# Mutating a nanobody against a MoaD family protein

The target is a MoaD family protein from Methanosarcinaceae: MANVKVKLFANLREIAQTSSLSLTGDSVKEVLLSLTEQYPALKELVFEAGTDAKLCGYINVFLNGNNIKHMEGLETVLSDDDELGIFPPVSGG

The starting nanobody, numbered sequentially along its chain, is: QVQLVESGGGLVQAGGSLRLSCAASGSVSSSDDWGWYRQAPGKQRELVAAIVSSEITYYADSVKGRFTISRDNAKNTVYLQMNSLKPGDTAVYYCNLQQNRGESLPDYWGQGTQVTVSS

The two are predicted to dock like this:
């Protein structure tokens, strides 16, 4: 399983009480499942309601700066030292 | 505390270019992450571009290849070079700084600068 760094942005940082953490998994889906199991309040921000098979439409997940929607999405394979960046929607000020 | 001041917005013809700047005052570190967001009327504020302390850059699909984020740590300033502008880029653009130190993990936002692209 790959050891990856997860960078959290905006309110995700407050929920996790950190801006980054290390998680393991073979795919983006596995890592995001581990993240939302560790921080259940993130689940509704990351996955569409009632499923773990689809990202919320306005969340952006990047692997090393590349949006996973242009790769294999949740099935994208991870390597050691990969970095996932997770950007939620931001309320207007 | 950090204050962010954006500049460089304005009115430009489609196909034109603008360069936005955002200067930070106060306690800023090279470990902090910078971003540009935008909000058009009736829409949510959305990510445009971000640059993190590891120098990885992130771009929204709608701007990738046209916009470039960069930073100058000596000046505590982040830039957004906007090329090949389209009317759909019309929005208020906000600078964001996220501090990755301390327990509060504060976010700072600028006042916004209007970018208007005419066809």
């Amino acid at each position: 399983m790959a050891n990856v760094k997860v960078k959290l942005f905006a309110n995700l940082r407050e929920i996790a009480q950190t801006s980054s953490l290390s998680l393991t998994g073979d795919s983006v889906k596995e890592v995001l499942l581990s993240l939302t199991e560790q921080y259940p309040a993130l689940k509704e921000l990351v996955f569409e309601a009632g499923t773990d098979a689809k990202l919320c439409g306005y969340i952006n997940v990047f692997l090393n700066g590349n949006n996973i929607k242009h790769m294999e999405g949740l099935e994208t394979v991870l390597s050691d030292d990969d970095e996932l960046g997770i950007f939620p929607p931001v309320s207007g000020g | 505390q950090v204050q962010l001041v954006e500049s460089g917005g304005g009115l430009v013809q489609a196909g034109g270019s603008l360069r936005l700047s955002c200067a930070a005052s106060g306690s800023v570190s090279s470990s902090d992450d910078w971003g540009w967001y935008r909000q058009a009327p009736g829409k949510q504020r959305e990510l445009v571009a971000a640059i993190v302390s590891s120098e990885i850059t992130y771009y929204a699909d709608s701007v990738k290849g046209r916009f470039t984020i960069s930073r100058d740590n000596a000046k505590n300033t982040v830039y957004l070079q906007m090329n090949s502008l389209k009317p759909g880029d019309t929005a208020v653009y906000y600078c964001n700084l996220q501090q990755n130190r301390g327990e509060s993990l504060p976010d700072y936002w600028g006042q916004g600068t209007q970018v208007t692209v005419s066809s």

All structures and effects described here are computed predictions, and none has been confirmed by experiment.

1. Q: In the nanobody's CDR2, I56 rests against target N64 and E83, while Y58 lies across target F62, G65, G85 and F87 and hydrogen-bonds to E83. What do I56→S and Y58→E do? A: Predicted binding is far weaker, so the starting design remains the incumbent, the best design so far. No reliable pose emerges. Replacing an aromatic ring with a charge on this largely nonpolar patch is a plausible cause, though serine may contribute.

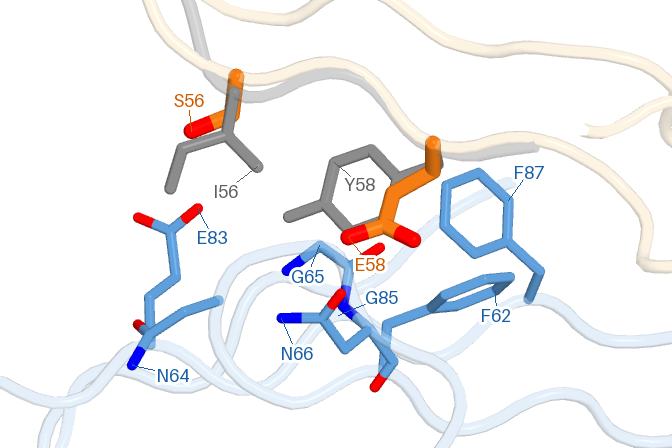
Y58→E and I56→S are overlaid on the incumbent's pose near target F62, N64, E83 and F87, with old side chains gray, new ones orange and target residues blue. These views use one predicted model apiece and draw its polar contacts as dashes; some don't hold up in repeat predictions, and the text doesn't count them.

2. Q: Binder T57 only grazes target G65, and Y58 hydrogen-bonds to target E83. What follows from T57→S with Y58→F? A: This mutant is expected to be a weaker binder, and its placement is uncertain. Phenylalanine keeps the ring but lacks the hydroxyl, which suggests that the bond to E83 matters, although the two mutations cannot be separated.

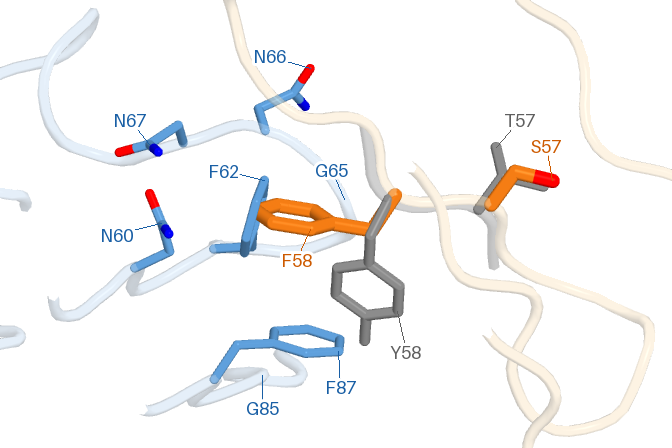
Y58→F and T57→S are overlaid on the incumbent's pose near target F62, G65, G85 and F87.

3. Q: Binder I56 touches target N64 and E83, and D107 in CDR3 forms a salt bridge with target R13. How do I56→R and D107→T fare? A: Predicted binding is stronger, and this mutant becomes the incumbent. R56 still lies against N64, now hydrogen-bonding to its backbone, and makes a salt bridge with E83. T107 holds R13 through a hydrogen bond. The new charge pair may drive the gain, but neither mutation is tested alone.

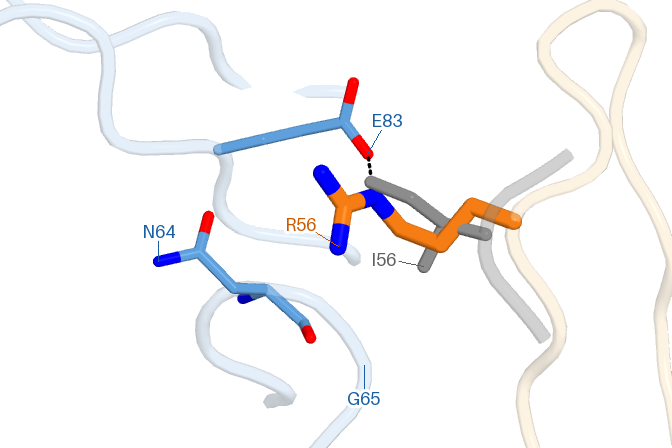
I56→R is shown with target N64, G65 and E83.

4. Q: Binder Y58 covers the target's F62 and F87 patch. In CDR3, L105 leans on target R13, Q17 and T18, and its backbone bonds to R13. What about Y58→D with L105→F? A: The result is expected to be a far weaker binder. With no trustworthy pose to inspect, one can only infer that a short, charged aspartate is a poor substitute for the ring. The part played by F105 is unknown.

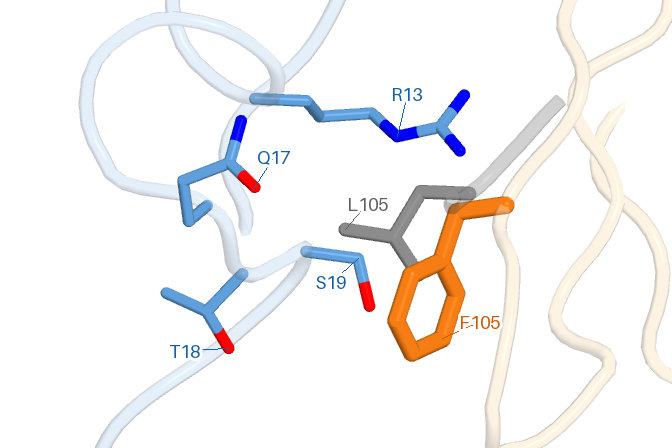
L105→F is overlaid on the incumbent's pose beside target R13, Q17, T18 and S19.

5. Q: Binder R56 bonds to target N64 and E83, while T57 brushes target G65. What comes of R56→L and T57→H? A: Predicted binding is weaker. L56 touches N64 and E83 without the hydrogen bond or salt bridge, and H57 stays as marginal as threonine. Losing those polar links probably outweighs a new contact between binder D33 and target F9.

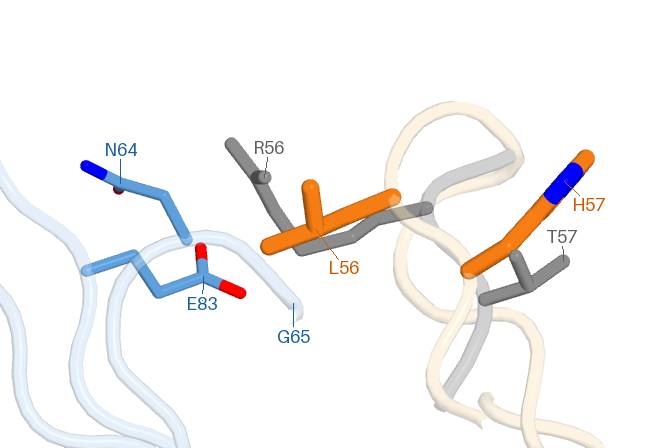
R56→L and T57→H appear with target N64, G65 and E83.

6. Q: In CDR2, A50 sits against target F87, and Y59 hardly reaches target F62. How does the nanobody respond to A50→L and Y59→W? A: It is expected to be a weaker binder. L50 meets target F9 but gives up F87, W59 stays peripheral, and binder R45 loses target V90. Leucine's shape may suit the site poorly, or the bulky tryptophan may be responsible.

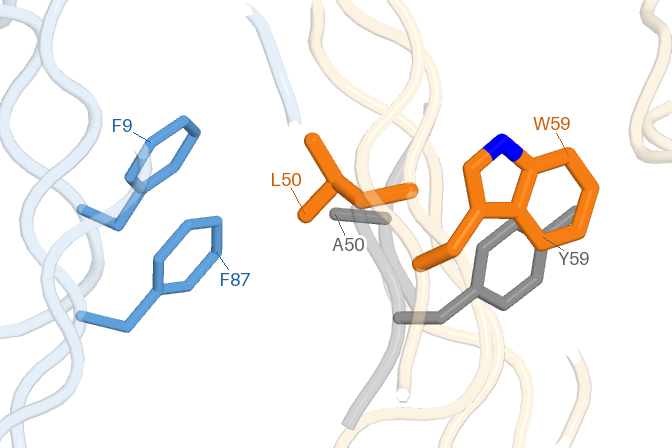
A50→L and Y59→W are drawn with target F9 and F87.

7. Q: Binder T57 skims target G65, and L105 lies along target R13, Q17 and T18. What happens with T57→K and L105→S? A: Predicted binding comes out weaker. K57 adds no real contact. S105 keeps the backbone bond to R13 but none of leucine's packing, and binder T107 loses its bond to R13. Serine is probably too small to cover this surface.

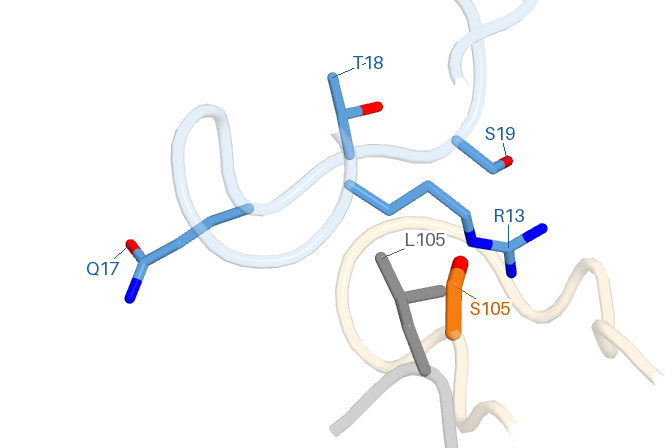
L105→S is shown beside target R13, Q17, T18 and S19.

8. Q: Q98 in CDR3 presses against target F9 and R13 and hydrogen-bonds to the backbone of target A10. What does Q98→V do by itself? A: It makes predicted binding far weaker. The mutant has no dependable pose, but valine is shorter and its side chain cannot hydrogen-bond, so glutamine's reach and polar tip both seem likely to matter.

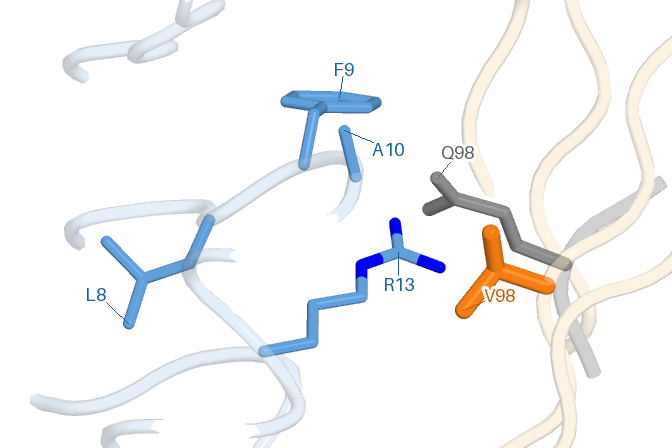
Q98→V appears with target L8, F9, A10 and R13.

9. Q: N100 in CDR3 touches target S19 and hydrogen-bonds to it. What is the effect of N100→D? A: This mutant is expected to be a stronger binder and takes over as the incumbent. D100 makes the same contacts, so they do not explain the gain. Its negative charge may suit the neighborhood of target K7 and R13, though no salt bridge appears.

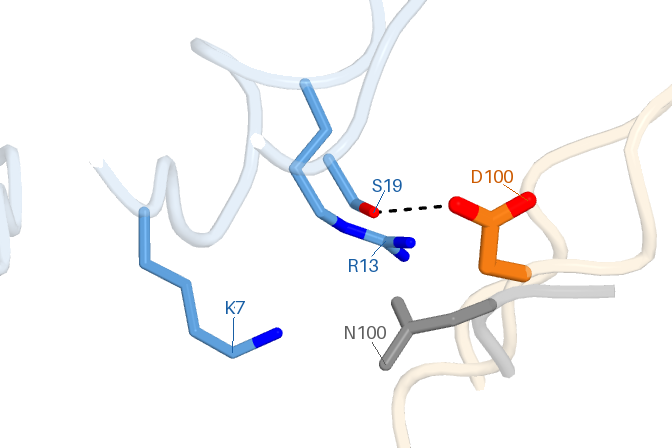
N100→D is drawn with target K7, R13 and S19.

10. Q: Binder Y58 now reaches target F9 as well as F62, G65, E83, G85 and F87, and D100 bonds to target S19. What do Y58→K and D100→S bring? A: Predicted binding is far weaker. K58 retains only F62 and F87, S100 scarcely meets S19, and binder L105 slips off target R13 and Q17. Lysine makes no salt bridge with E83, and a flexible chain probably cannot replace a flat ring, although both sites lose contact.

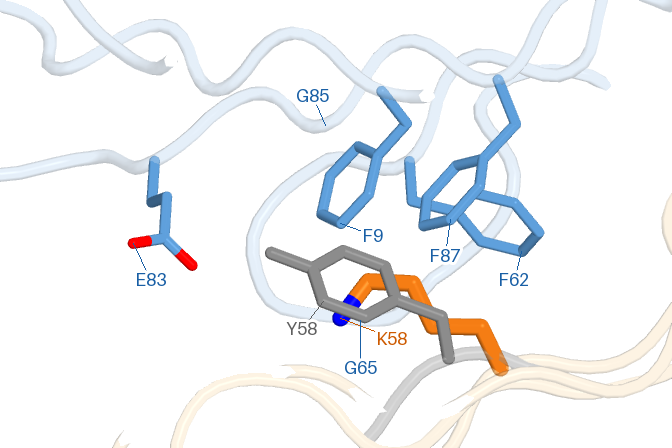
Y58→K is shown among target F9, F62, G65, E83, G85 and F87.

11. Q: Binder L105 rests on target R13, Q17 and T18, and T107 hydrogen-bonds to R13. How do L105→T and T107→V compare? A: Together they give what is expected to be a weaker binder. T105 bonds to the R13 backbone but packs only against T18, and V107 has no hydroxyl to offer R13. Binder Q99 and P106 also lose backbone bonds to R13. A new salt bridge from binder D33 to that arginine apparently cannot make up for the loosened loop.

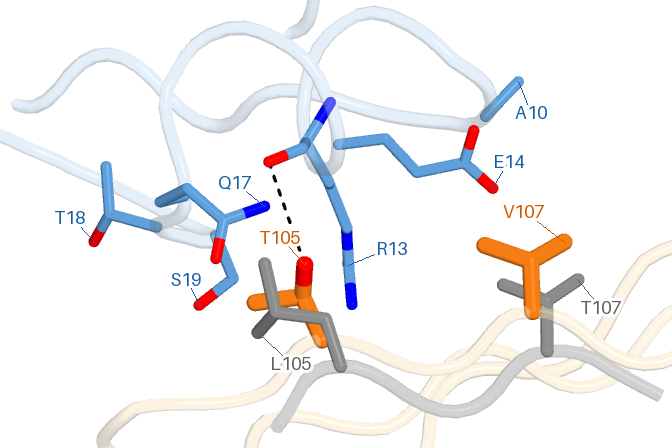
L105→T and T107→V appear with target A10, R13, E14, Q17 and T18.

12. Q: Binder R56 engages target N64 and E83, while Y59 just brushes target F62. What results from R56→K and Y59→F? A: Predicted binding is weaker. K56 keeps the salt bridge to E83 but lets go of N64, and F59 remains marginal. This suggests that charge is only part of arginine's value, since its broad tip can engage N64 too.

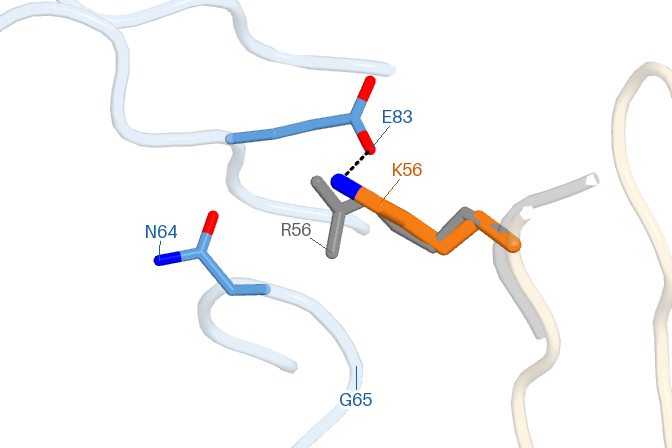
R56→K is drawn with target N64, G65 and E83.

13. Q: In CDR2, A50 touches target F87, and V52 touches target K7 and F9. What do A50→F and V52→T do? A: The mutant is expected to be a stronger binder, and both mutations pass into the new incumbent. F50 spans F9 and F87, whereas leucine reached only F9, and T52 keeps F9 alone. Binder Q98 gains a hydrogen bond to target R13, and D100 one to the target S19 backbone. A ring joining the target's phenylalanines is an appealing explanation, but threonine may share the credit.

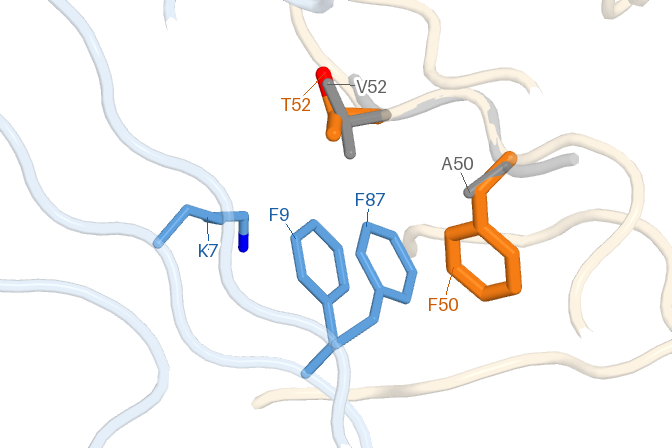
V52→T and A50→F are shown with target K7, F9 and F87.

14. Q: Binder Y58 contacts target F9, F62, G65, G85 and F87 and bonds to E83. How does Y58→L fare alone? A: Predicted binding is far weaker. Leucine keeps F62, G65 and F87 but loses F9, G85 and the E83 bond, and binder T52 also leaves F9. With no second mutation to blame, a merely nonpolar side chain appears insufficient here.

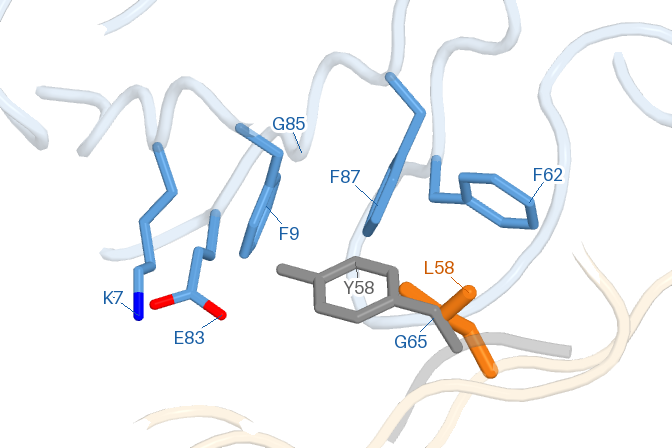
Y58→L appears among target F9, F62, G65, E83, G85 and F87.

15. Q: Binder R56 touches target N64 and pairs with E83, and Q98 hydrogen-bonds to target R13 and the A10 backbone. What about R56→N with Q98→Y? A: A far weaker binder is expected. N56 offers E83 only a neutral hydrogen bond. Y98 keeps the A10 bond and lies against F9, A10 and R13, but no longer bonds to R13. Binder T52 and Y58 both lose target F9, so the new ring may crowd them out, compounding the lost salt bridge.

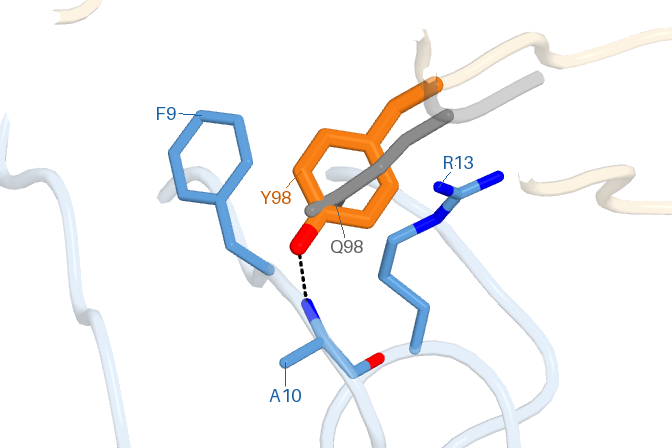
Q98→Y is drawn with target F9, A10 and R13.

16. Q: D33 in CDR1 forms a salt bridge with target K7, and binder L105 lies along target R13, Q17 and T18. What follows from D33→P and L105→M? A: Predicted binding is about the same, and the incumbent stays. P33 trades the salt bridge for contact with target F9, while M105 keeps leucine's contacts and adds target E14. Both mutations may be tolerated, or a gain may offset a loss.

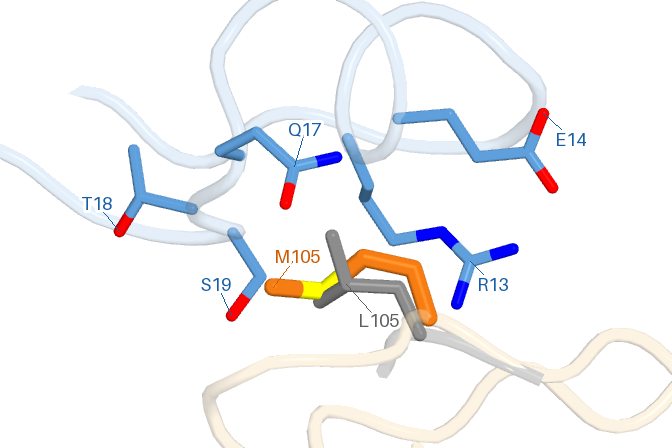
L105→M is shown beside target R13, E14, Q17, T18 and S19.

17. Q: Binder T52 touches target F9, and Y58 spans the patch from F9 to F87 while bonding to E83. What comes of T52→F and Y58→E? A: This mutant is expected to be a far weaker binder. F52 reaches target K7 as well as F9, but E58 loses F9, G85 and the E83 bond. Glutamate probably suffers from both the nonpolar surroundings and the like charge of E83, which could mask any benefit from F52.

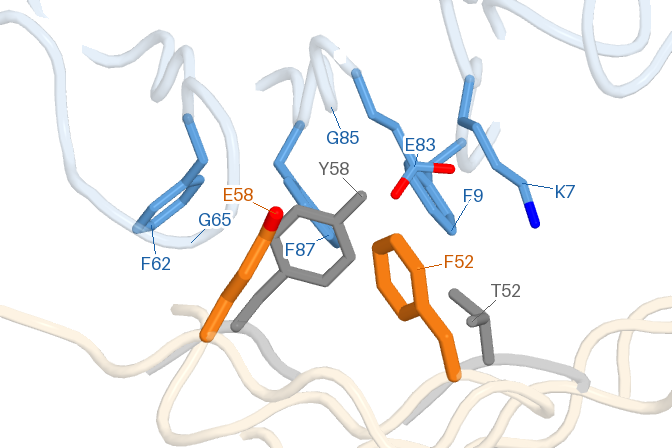
Y58→E and T52→F appear with target K7, F9, F62, E83 and F87.

18. Q: Binder Q98 bonds to target A10 and R13, and P106 in CDR3 only grazes R13. What do Q98→E and P106→L do? A: Predicted binding is weaker. E98 keeps the A10 bond and forms a salt bridge with R13, and the L106 backbone bonds to R13 too. However, binder L105 loses its bond to R13, and D100 its bond to the target S19 backbone. The contacts give no clear explanation, though removing proline may loosen the loop.

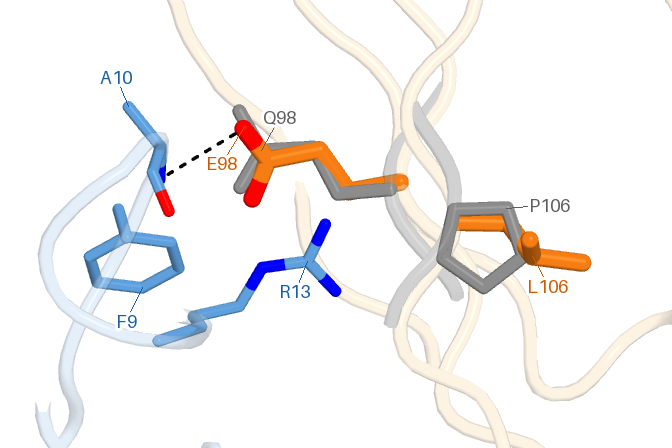
Q98→E and P106→L are drawn with target F9, A10 and R13.

The best design overall is mutant 13, which carries A50→F, V52→T, I56→R, N100→D and D107→T. It has a confidently modelled interface and is expected to be a far stronger binder than the starting nanobody.

Its sequence is: QVQLVESGGGLVQAGGSLRLSCAASGSVSSSDDWGWYRQAPGKQRELVAFITSSERTYYADSVKGRFTISRDNAKNTVYLQMNSLKPGDTAVYYCNLQQDRGESLPTYWGQGTQVTVSS

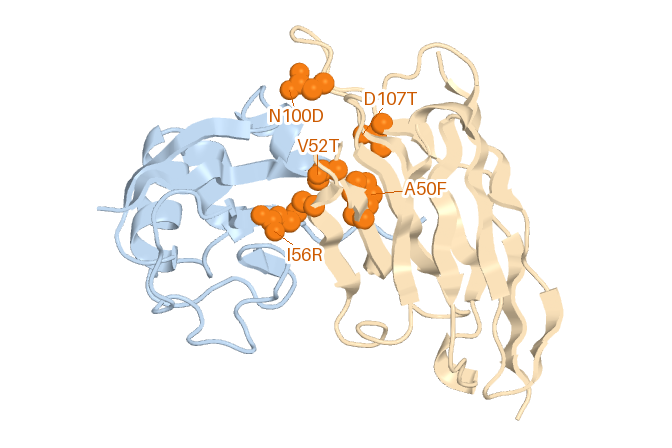
The final complex shows the target in pale blue, the binder in pale orange and the side chains that differ from the start as orange spheres.

On the target's strand surface around F9, F62 and F87, the predictions favor aromatic side chains. Binder Y58 is central, with its ring on that patch and its hydroxyl at target E83, and every mutant replacing it has weaker predicted binding. F50, paired with T52, extends the coverage. At binder position 56, arginine is favored, apparently because it reaches both target E83 and N64.

Around target R13, the predictions favor glutamine at binder position 98, a long nonpolar leucine or methionine at 105, and a hydrogen-bonding residue such as threonine at 107. Aspartate is preferred at 100, beside target S19. The nanobody framework also contributes, though none of these residues is tested: Y37, R45 and W109 meet target V90, L47 meets F62 and F87, and D61 pairs with K69.

The predictions argue against charged or aliphatic replacements for binder Y58, valine at 98, and small polar residues at 105. Mutants altering the peripheral binder positions 57 and 59 show no benefit, although each carries a second mutation. A new contact or salt bridge does not ensure stronger predicted binding when neighboring residues lose their hold.